The surface covered by this binder consisted of a largely nonpolar helix face, the edge of a neighbouring strand, and loops bearing several acidic side chains. It belonged to a peptidase M28 domain-containing protein from Bacteroidales, and the binder was a helical miniprotein of 65 residues. All structures and binding outcomes described here were computed, and none was measured.

Target sequence: MEYAELLKRLTVDCKDDGKQFRKKDRIHEIKALLENSGYELLGEGNLSLLYGKPMEEENTYRTLVSSHVDCVYKNCFAKDEDELCWKGTFDNSATNAAVIDLMLRGELDESVLVAFTGDEEKDSAGAIEIMQMLGRMECLVGKALVLDVTNEGWEDEAAFSIENDHGFDIITGYHIVGLLQASGTSCVFVHEAEPDETWEYSKGSSSDLPGIPCLSLCLPVCGNMHGDDGVLLRKSSVIPYEDILRKLANAGF

Starting binder sequence: GRRISLAEAPVEFTLDHFRKNGYDLALIAEPIEKARGNSDPEEVIRYLQKQVAIVDRAVARARGQ

Modelled complex:
């Protein structure tokens, strides 16, 4: 299944039965897509799903990839705008589609965990729920990537933006820059961007877990990300976005 | 938020490291000029990483570590 089909399938109307259920139809589609993928549903809470593959070695550090699935749209749509762009209500189905595309193609290492987080509130409750699951599982997680859409990098024609890095030392920073330069992909960094789920992962929102070094890996779009008129997404961004997502996740940064 | 291009990132991350640790920026000024004059990205990263390690070690020694 190609990215465009995943994007369309995941950009669904989410029935409004309160803030906690503006993700119900998208969660249903995610479960259906992943049912026979080789991924196990390791945890499910009121807000969030946690997927992973079986690992041969216990006590190996894993990398978390997190993509929120709640949305604010009254009516969802996705269409070809022109040769260069899709237009639609893509917050955050565009990044859901990217990580699911990689999952279905078997391109993520077995050490990678994937979280789909629900939350209509600014408190990032879905990420807190994921941290609680990881704590109960006694799961070792060394790094986290938070996937989101952004307006940053659109005017730069960047394929992605890296925002809100937490807990990294300078050596990790040089390593990330080296990987990005080797990819040859246009990107931007945004220091001190608006708070997001990285705050919860970096704090260790469960008292039983240390914070996880993390960053936001964002897909640039143009327009009001919360508006029913939708946003533009460059078709050319998808391959570089998925490529860097795969590389960062599989390397554990 | 402050935006940093990929080309600027090695230098900007180095400067941020110095600011966060309270290092004297004069200690890295000449290395940064050399890095900005170098068109080979891999050499820039290796060079800056080496220069930062020298300063980190010197400061740690001065602070009794």
């Amino acid at each position: 299944m190609e990215y465009a089909e995943l994007l369309k399938r995941l950009t669904v109307d989410c029935k409004d039965d309160g803030k906690q259920f503006r993700k119900k139809d998208r969660i249903h589609e995610i479960k259906a897509l992943l049912e026979n993928s080789g991924y196990e549903l390791l945890g499910e809470g009121n807000l969030s799903l946690l997927y992973g593959k079986p690992m041969e070695e216990e006590n190996t550090y894993r990398t978390l990839v997190s993509s929120h699935v709640d949305c604010v749209y009254k009516n969802c749509f996705a269409k070809d705008e022109d040769e260069l762009c899709w237009k639609g209500t893509f917050d955050n189905s565009a990044t859901n589609a990217a990580v699911i595309d990689l999952m279905l193609r078997g391109e993520l290492d077995e050490s990678v965990l994937v979280a789909f987080t629900g939350d209509e509130e600014k408190d990032s409750a879905g990420a807190i729920e994921i941290m609680q699951m990881l704590g109960r599982m006694e799961c070792l997680v060394g790094k986290a990537l938070v996937l989101d859409v952004t307006n940053e990098g659109w005017e730069d024609e960047a394929a992605f933006s890296i925002e809100n890095d937490h807990g990294f030392d300078i050596i990790t920073g040089y390593h990330i820059v080296g990987l990005l330069q080797a990819s040859g992909t246009s990107c931007v960094f945004v220091h001190e961007a608006e708070p997001d789920e990285t705050w919860e992962y970096s704090k260790g929102s469960s008292s039983d877990l240390p914070g996880i070094p993390c960053l936001s890996l964002c897909l640039p779009v143009c327009g009001n990300m919360h508006g029913d008129d939708g946003v533009l997404l460059r078709k050319s961004s998808v391959i570089p976005y998925e490529d860097i997502l795969r590389k960062l996740a599989n390397a554990g940064f | 938020g402050r935006r940093i291009s990929l080309a600027e990132a090695p230098v900007e991350f180095t400067l941020d490291h110095f600011r966060k640790n309270g290092y004297d920026l004069a200690l890295i000024a000449e290395p940064i000029e050399k890095a900005r004059g170098n068109s080979d990205p891999e050499e820039v990263i290796r060079y800056l990483q080496k220069q930062v390690a020298i300063v980190d070690r010197a400061v740690a020694r001065a602070r009794g570590q």

The binder's N-terminal loop ran along the target strand, where R2 and I4 made backbone hydrogen bonds with target H191 and F189, and R3 formed salt bridges with target E152 and D156. L6, A9, P10, F13, T14 and H17 of the binder's first helix, with I45, L48 and Q49 of its third, faced the target helix that carries I170, Y174, V177 and Q181. Throughout, positions up to 65 are the binder's and higher ones are the target's. Each mutant was made from, and compared with, the best design so far, called the parent.

The R2K/Q49E mutant was predicted to bind far less tightly than the parent. R2 had bonded to H191 through its backbone, which lysine could also do, whereas Q49 had rested against I171 and Y174, where a negative charge may be costly to shield from water. The mutant could not be placed reliably on the target, so this explanation remained an inference.

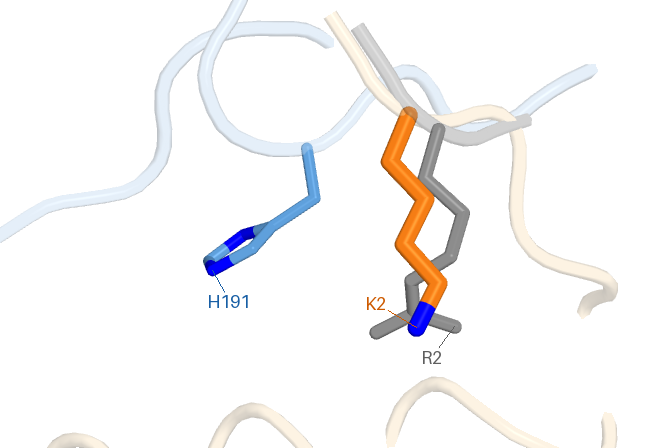
The R2K replacement is shown beside target H191, with the old side chain in gray, the new one in orange and the target in blue. In every panel, a dashed line is a polar contact in that particular model; the text goes by what most predictions agree on, which may be fewer bonds.

T14I/Q49E was predicted to make a much worse binder. T14, in the first helix, had formed a hydrogen bond to Y174, and isoleucine has no hydroxyl to offer. Again no dependable complex emerged. Sharing Q49E with the previous mutant cast suspicion on the glutamate, although it was not tested alone.

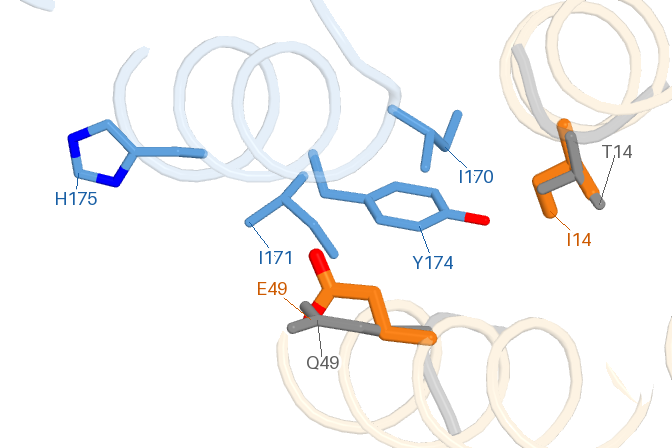
T14I/Q49E is overlaid on the parent's pose, near target I170, I171, Y174 and H175.

The modelled grip of G1H/Q49F was far looser than the parent's. Where the terminal glycine had only brushed the target, histidine hydrogen-bonded to E152 and lay against V190, E192 and A193. F49, however, met I170 instead of I171 and Y174. Although the backbone of S39 gained a bond to Q181, A9 and I45 lost V177 and L48 lost Y174, suggesting that the added contacts could not make up for poorer seating on the target helix.

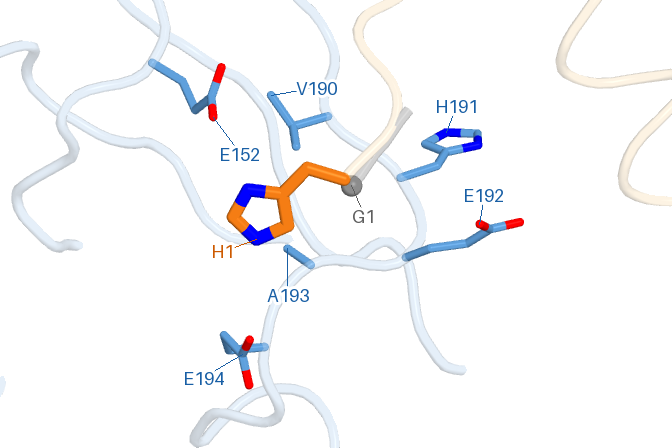
G1H is shown with target E152 and the stretch from V190 to E194.

With R3M/L48A present, the binder's hold was expected to loosen greatly. Methionine could not reproduce the salt bridges from R3 to E152 and D156, and alanine removed most of the side chain that had leaned on Y174. Either loss might have mattered, and the mutant's position was too uncertain to inspect.

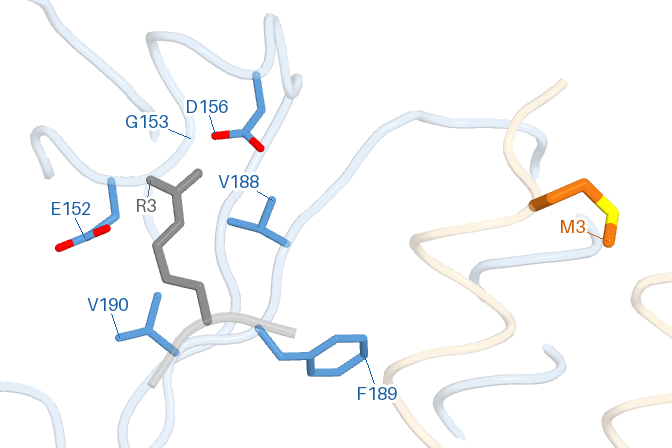
R3M is overlaid on the parent's pose, near target E152, D156 and V188 to V190.

Introduced into the parent, G1Y/T14F was a predicted setback for binding. Y1 made much the same contacts as histidine had, including the hydrogen bond to E152. F14 lacked the threonine hydroxyl and bonded to Y174 through its backbone, as P10 now did, while V52 reached I170. The contacts did not clearly explain the decline, though phenylalanine may have been too bulky for position 14.

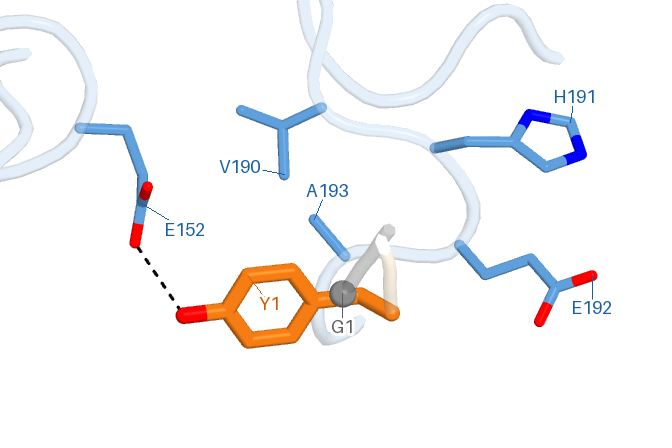
G1Y is shown with target E152 and V190 to A193.

The computed complex with R2D/I45A was less tight than that of the parent. D2 kept the backbone bond to H191, and A45 still touched Y174 and V177. New contacts appeared from R3 to V188, P10 to Y174 and P41 to Q181, but A9 and F13 both lost V177. The smaller side chain may have covered the helix less well, or the aspartate may have been unwelcome near the acidic loops.

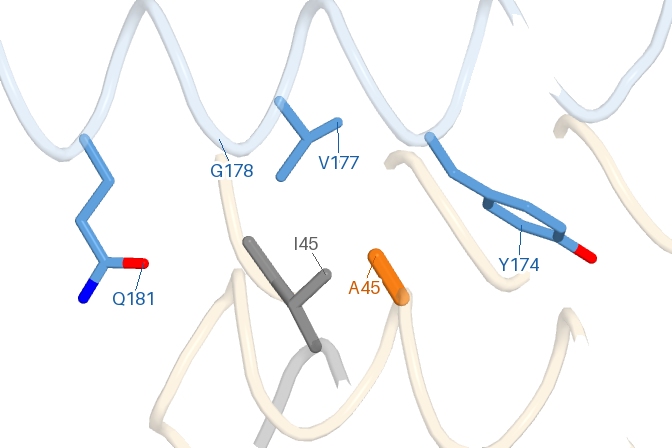
I45A is shown facing target Y174, V177, G178 and Q181.

R3H/F13N came out as a far worse binder in the prediction. F13 had spanned the target's helix and strand, touching G173, V177, F189 and H191, a role poorly suited to a small polar asparagine. Histidine, shorter than arginine and mostly uncharged, was also an unlikely partner for E152 and D156. No trustworthy arrangement was found for this mutant.

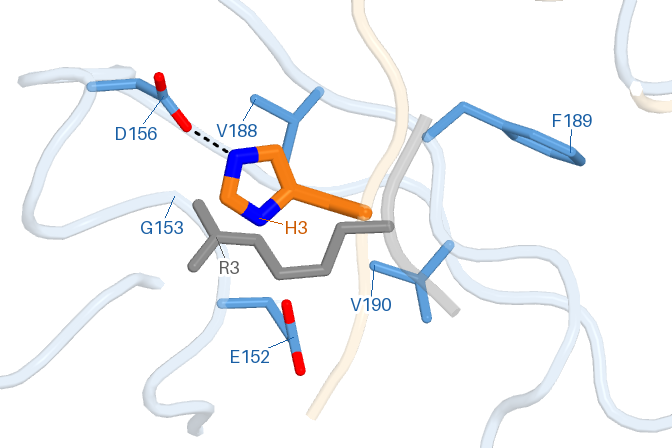
R3H is shown with target E152, D156 and V188 to V190.

The predicted grip of K20R/E42I was tighter than before. Neither original residue had touched the target consistently. R20, in the first helix, now hydrogen-bonded to the backbone of F168, and I42, in the third, settled against Q181. Arginine's long reach and isoleucine's nonpolar bulk plausibly secured opposite ends of the target helix, though their shares could not be separated. Elsewhere, G1 gained a backbone bond to E192, R3 met V188 and P10 met Y174, while L6 left C187 and F189 and A9 left V177. This mutant became the parent.

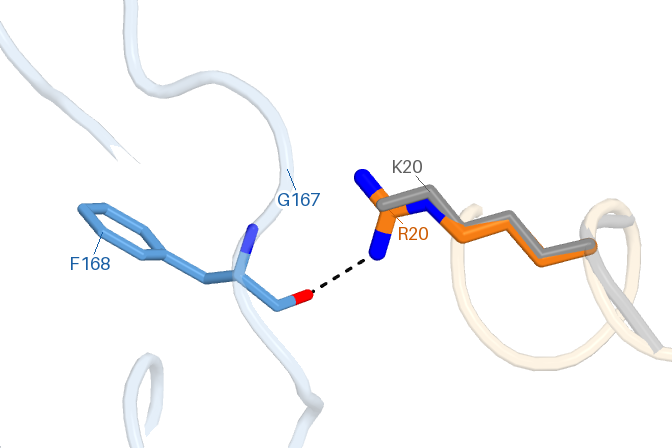
K20R is shown near target G167 and F168, with the earlier binder overlaid on the mutant's pose.

Once L6Q/P10L was added, the modelled hold weakened sharply. L6 had nestled among V177, L180 and Q181; glutamine hydrogen-bonded to Q181 and touched V177 and F189, but no longer L180. L10 kept proline's partners, Y174 and V177, while F13 exchanged V177 for F168 and R3 lost its salt bridge to E152. A polar group in a greasy site, or crowding by the larger leucine, could have disturbed the fit.

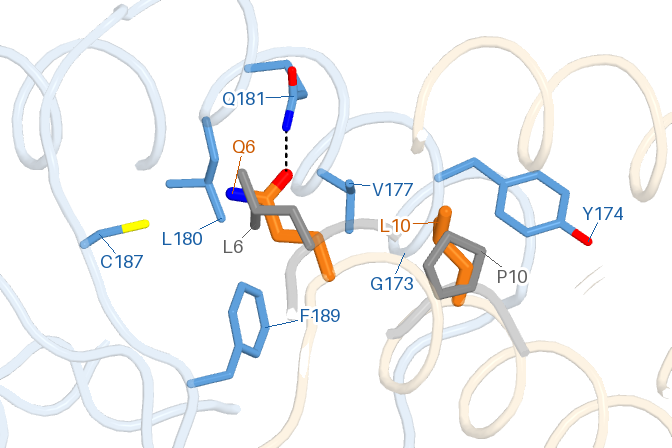
L6Q/P10L is shown with target Y174, V177, L180, Q181 and F189.

P10V/V59I was a computed improvement for binding. V10 lay against Y174 and V177 just as proline had, and position 59, in the third helix, made no lasting target contact before or after. The contacts therefore did not explain the gain. Valine may have fitted the patch better, or steadied the first helix by supplying the backbone NH that proline lacks. Both replacements were carried forward in the new parent.

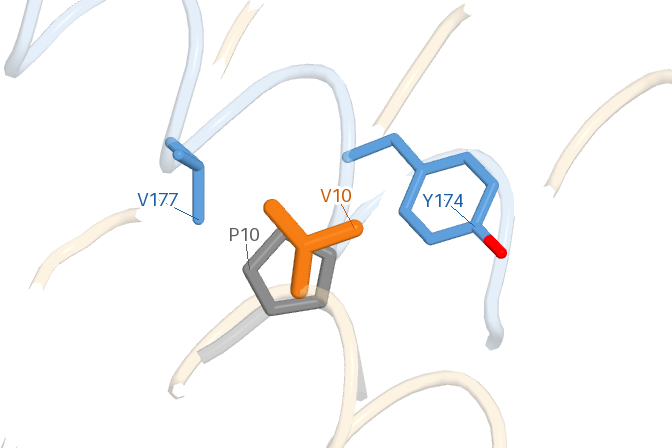
P10V is shown against target Y174 and V177.

The I4Y/L48Y mutant was predicted to bind much less tightly than this parent. Y4 preserved isoleucine's backbone bond to F189 and its contacts with F189 and H191, and Y48 pressed on Y174, which leucine had only grazed. Binder E12 lost its contact with H191, a small change for so large a decline. The aromatic rings may have been difficult to accommodate.

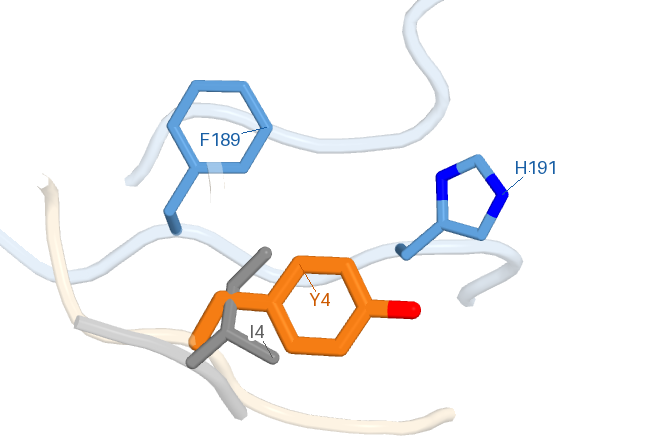
I4Y is shown beside target F189 and H191.

V10A/I45T was expected to be a far poorer binder. Both positions kept Y174 but lost V177, and new contacts from L48 to Y174 and Q49 to I171 did not compensate. Alanine is smaller than valine, and threonine is smaller and more polar than isoleucine, so the likely cost was the loss of nonpolar cover over V177.

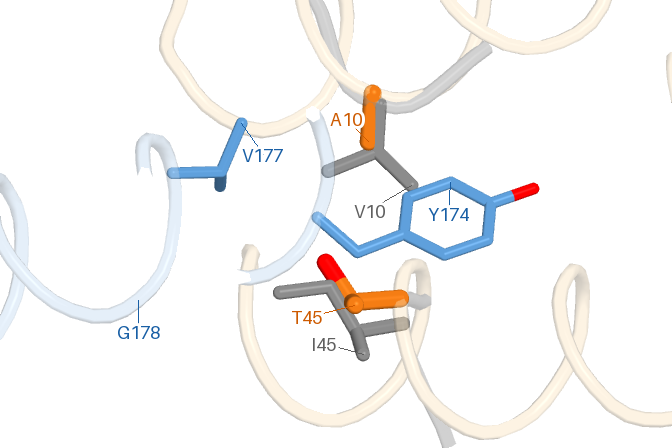
V10A/I45T is shown with target Y174, V177 and G178.

The computed grip of R2K/I4M was about the same as before, and the parent was retained. The backbone bonds to H191 and F189 survived, and M4 lay against the same residues as isoleucine, although position 2 and E12 no longer leaned on H191. Backbone pairing can persist through side-chain changes, and these replacements preserved positive charge and nonpolar character respectively, which probably explained the tolerance.

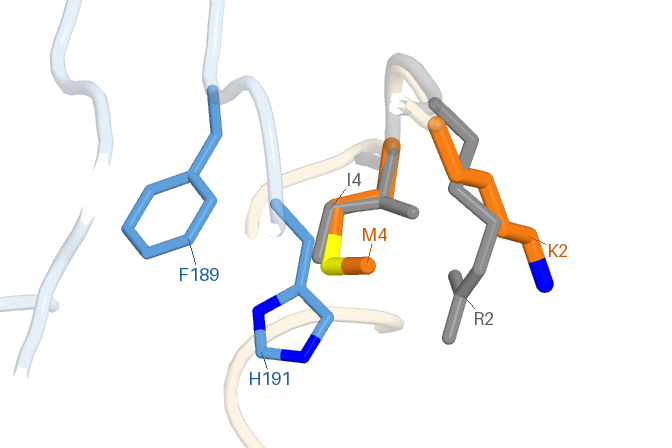
R2K/I4M is shown beside target F189 and H191.

With R2M/L48R in place, the hold was predicted to become far looser. Methionine removed the charge from a residue that had rested on H191, while arginine introduced one where leucine had skimmed Y174. Since L48 hardly touched the target, it might have mattered for packing the binder's own helices, but there was no reliable model of the complex to check.

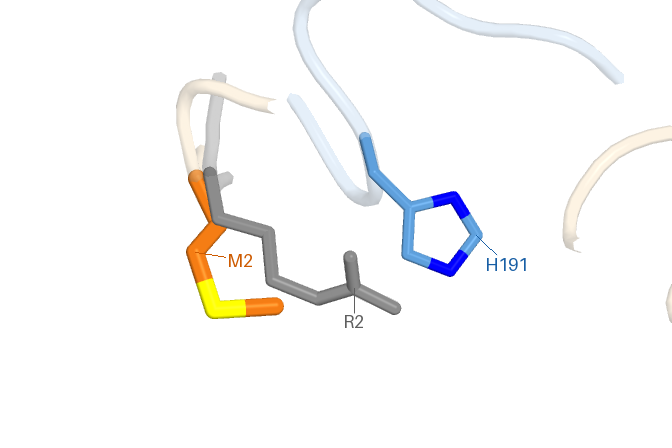
R2M is shown next to target H191.

Introduced together, the replacements V10P/N21L were a large setback for predicted binding. Valine had sat against Y174 and V177, whereas the restored proline only just reached V177. Position 21, in the first helix, had no consistent target contact with either side chain. The visible loss was thus at position 10, though an effect of L21 on the fold remained possible.

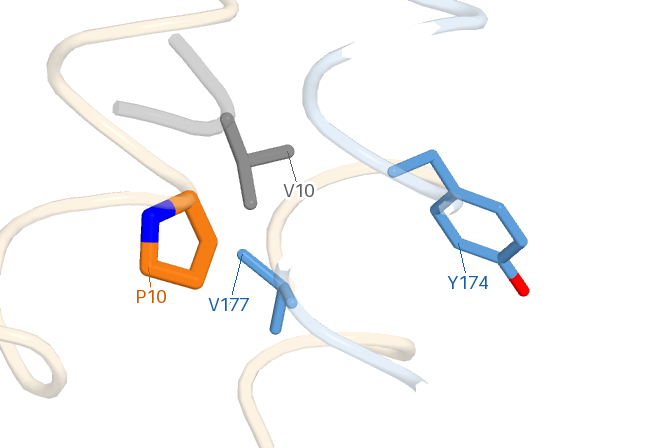
V10P, from the V10P/N21L mutant, is shown with target Y174 and V177.

The modelled complex with R3Y/F13S was far weaker than the parent's. Y3 hydrogen-bonded to E152 and the backbone of G153 and lay across E152, D156, V188 and V190, but gave up the salt bridge to D156. F13 had contacted D165, G173, V177 and F189, whereas serine scarcely reached the target helix. As with R3H/F13N, losing the charge, the ring or both was the probable cause.

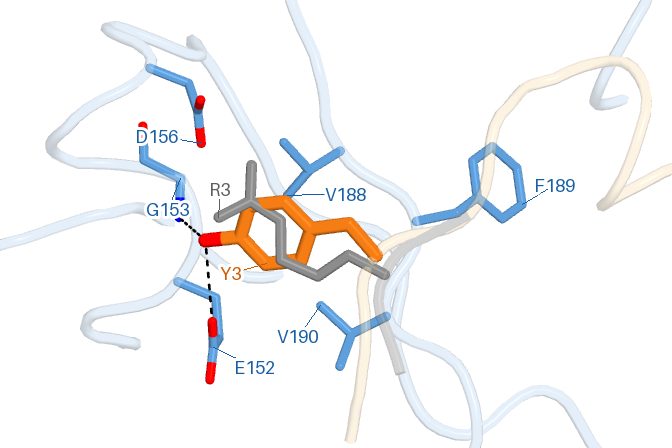
R3Y is shown with target E152, G153, D156 and V188 to V190.

V10P/E30D was predicted to be a worse binder. This time proline retained Y174 and V177, and L6 regained V177, so lost contacts offered no explanation. Position 30, in the second helix, had no regular contact with the target as either acid. The decline of both proline revertants suggested that valine had contributed to the gain from P10V/V59I, although neither tested it alone.

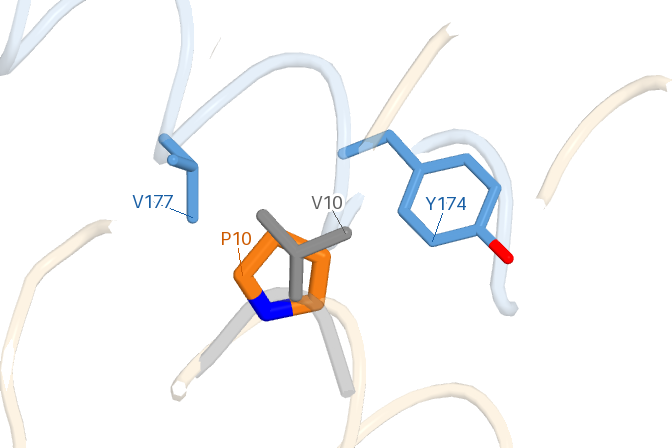
V10P, from the V10P/E30D mutant, is shown with target Y174 and V177.

The expected grip of T14I/I45L was much looser than before. T14 had touched I170 and hydrogen-bonded to Y174, and I45 had covered Y174 and V177. Isoleucine removed the hydroxyl, and leucine shifted the branch point of the side chain at position 45. The mutant could not be positioned with confidence, but either change might have spoiled the fit around Y174.

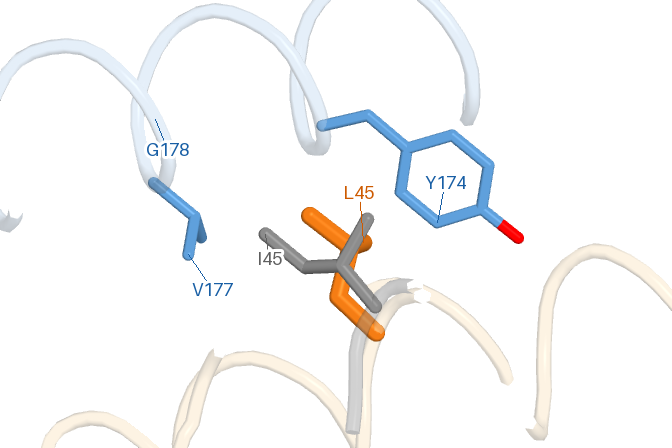
I45L is shown facing target Y174, V177 and G178.

The best design overall was P10V/K20R/E42I/V59I. It had a confidently modelled interface and was predicted to bind far better than the starting binder.

Final binder sequence: GRRISLAEAVVEFTLDHFRRNGYDLALIAEPIEKARGNSDPIEVIRYLQKQVAIVDRAIARARGQ

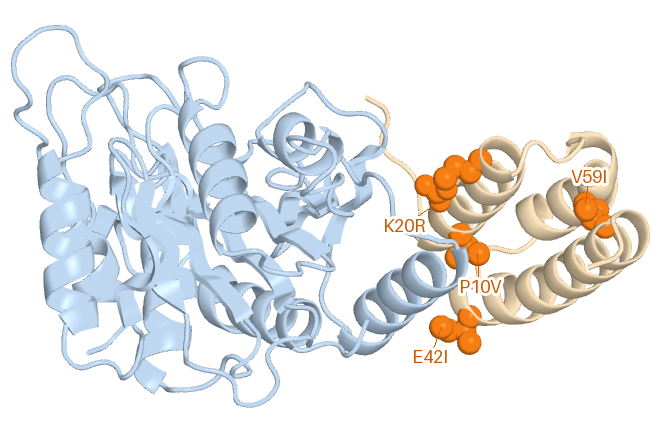
The whole final complex is shown with the target in pale blue, the binder in pale orange and the side chains that differ from the start as orange spheres.

The predictions favored close nonpolar cover of target Y174 and V177, supplied by the beta-branched V10 and I45, with an aromatic F13 reaching from that helix to F189 and a leucine at position 6 against L180 and Q181. Around this centre they favored a small hydroxyl-bearing residue at 14 and a neutral glutamine at 49, both beside Y174, together with arginine at 20 to reach the F168 backbone and isoleucine at 42 against Q181. Along the strand, the preferred designs paired the backbone of positions 2 and 4 with H191 and F189, carrying a basic side chain at 2, isoleucine or methionine at 4, and arginine at 3 opposite D156.

Because replacements came in pairs, each preference for a single position was an inference. The predictions disfavored mutants that shrank positions 10 or 45, put proline or leucine at 10, made 6 or 13 polar, removed the charge at 3 or the hydroxyl at 14, replaced L48, or put glutamate or phenylalanine at 49. Extra contacts from rings at positions 1, 3 or 48 did not rescue the mutants that carried them. The predicted gains came from keeping the nonpolar centre covered while refining its fit and extending its edges.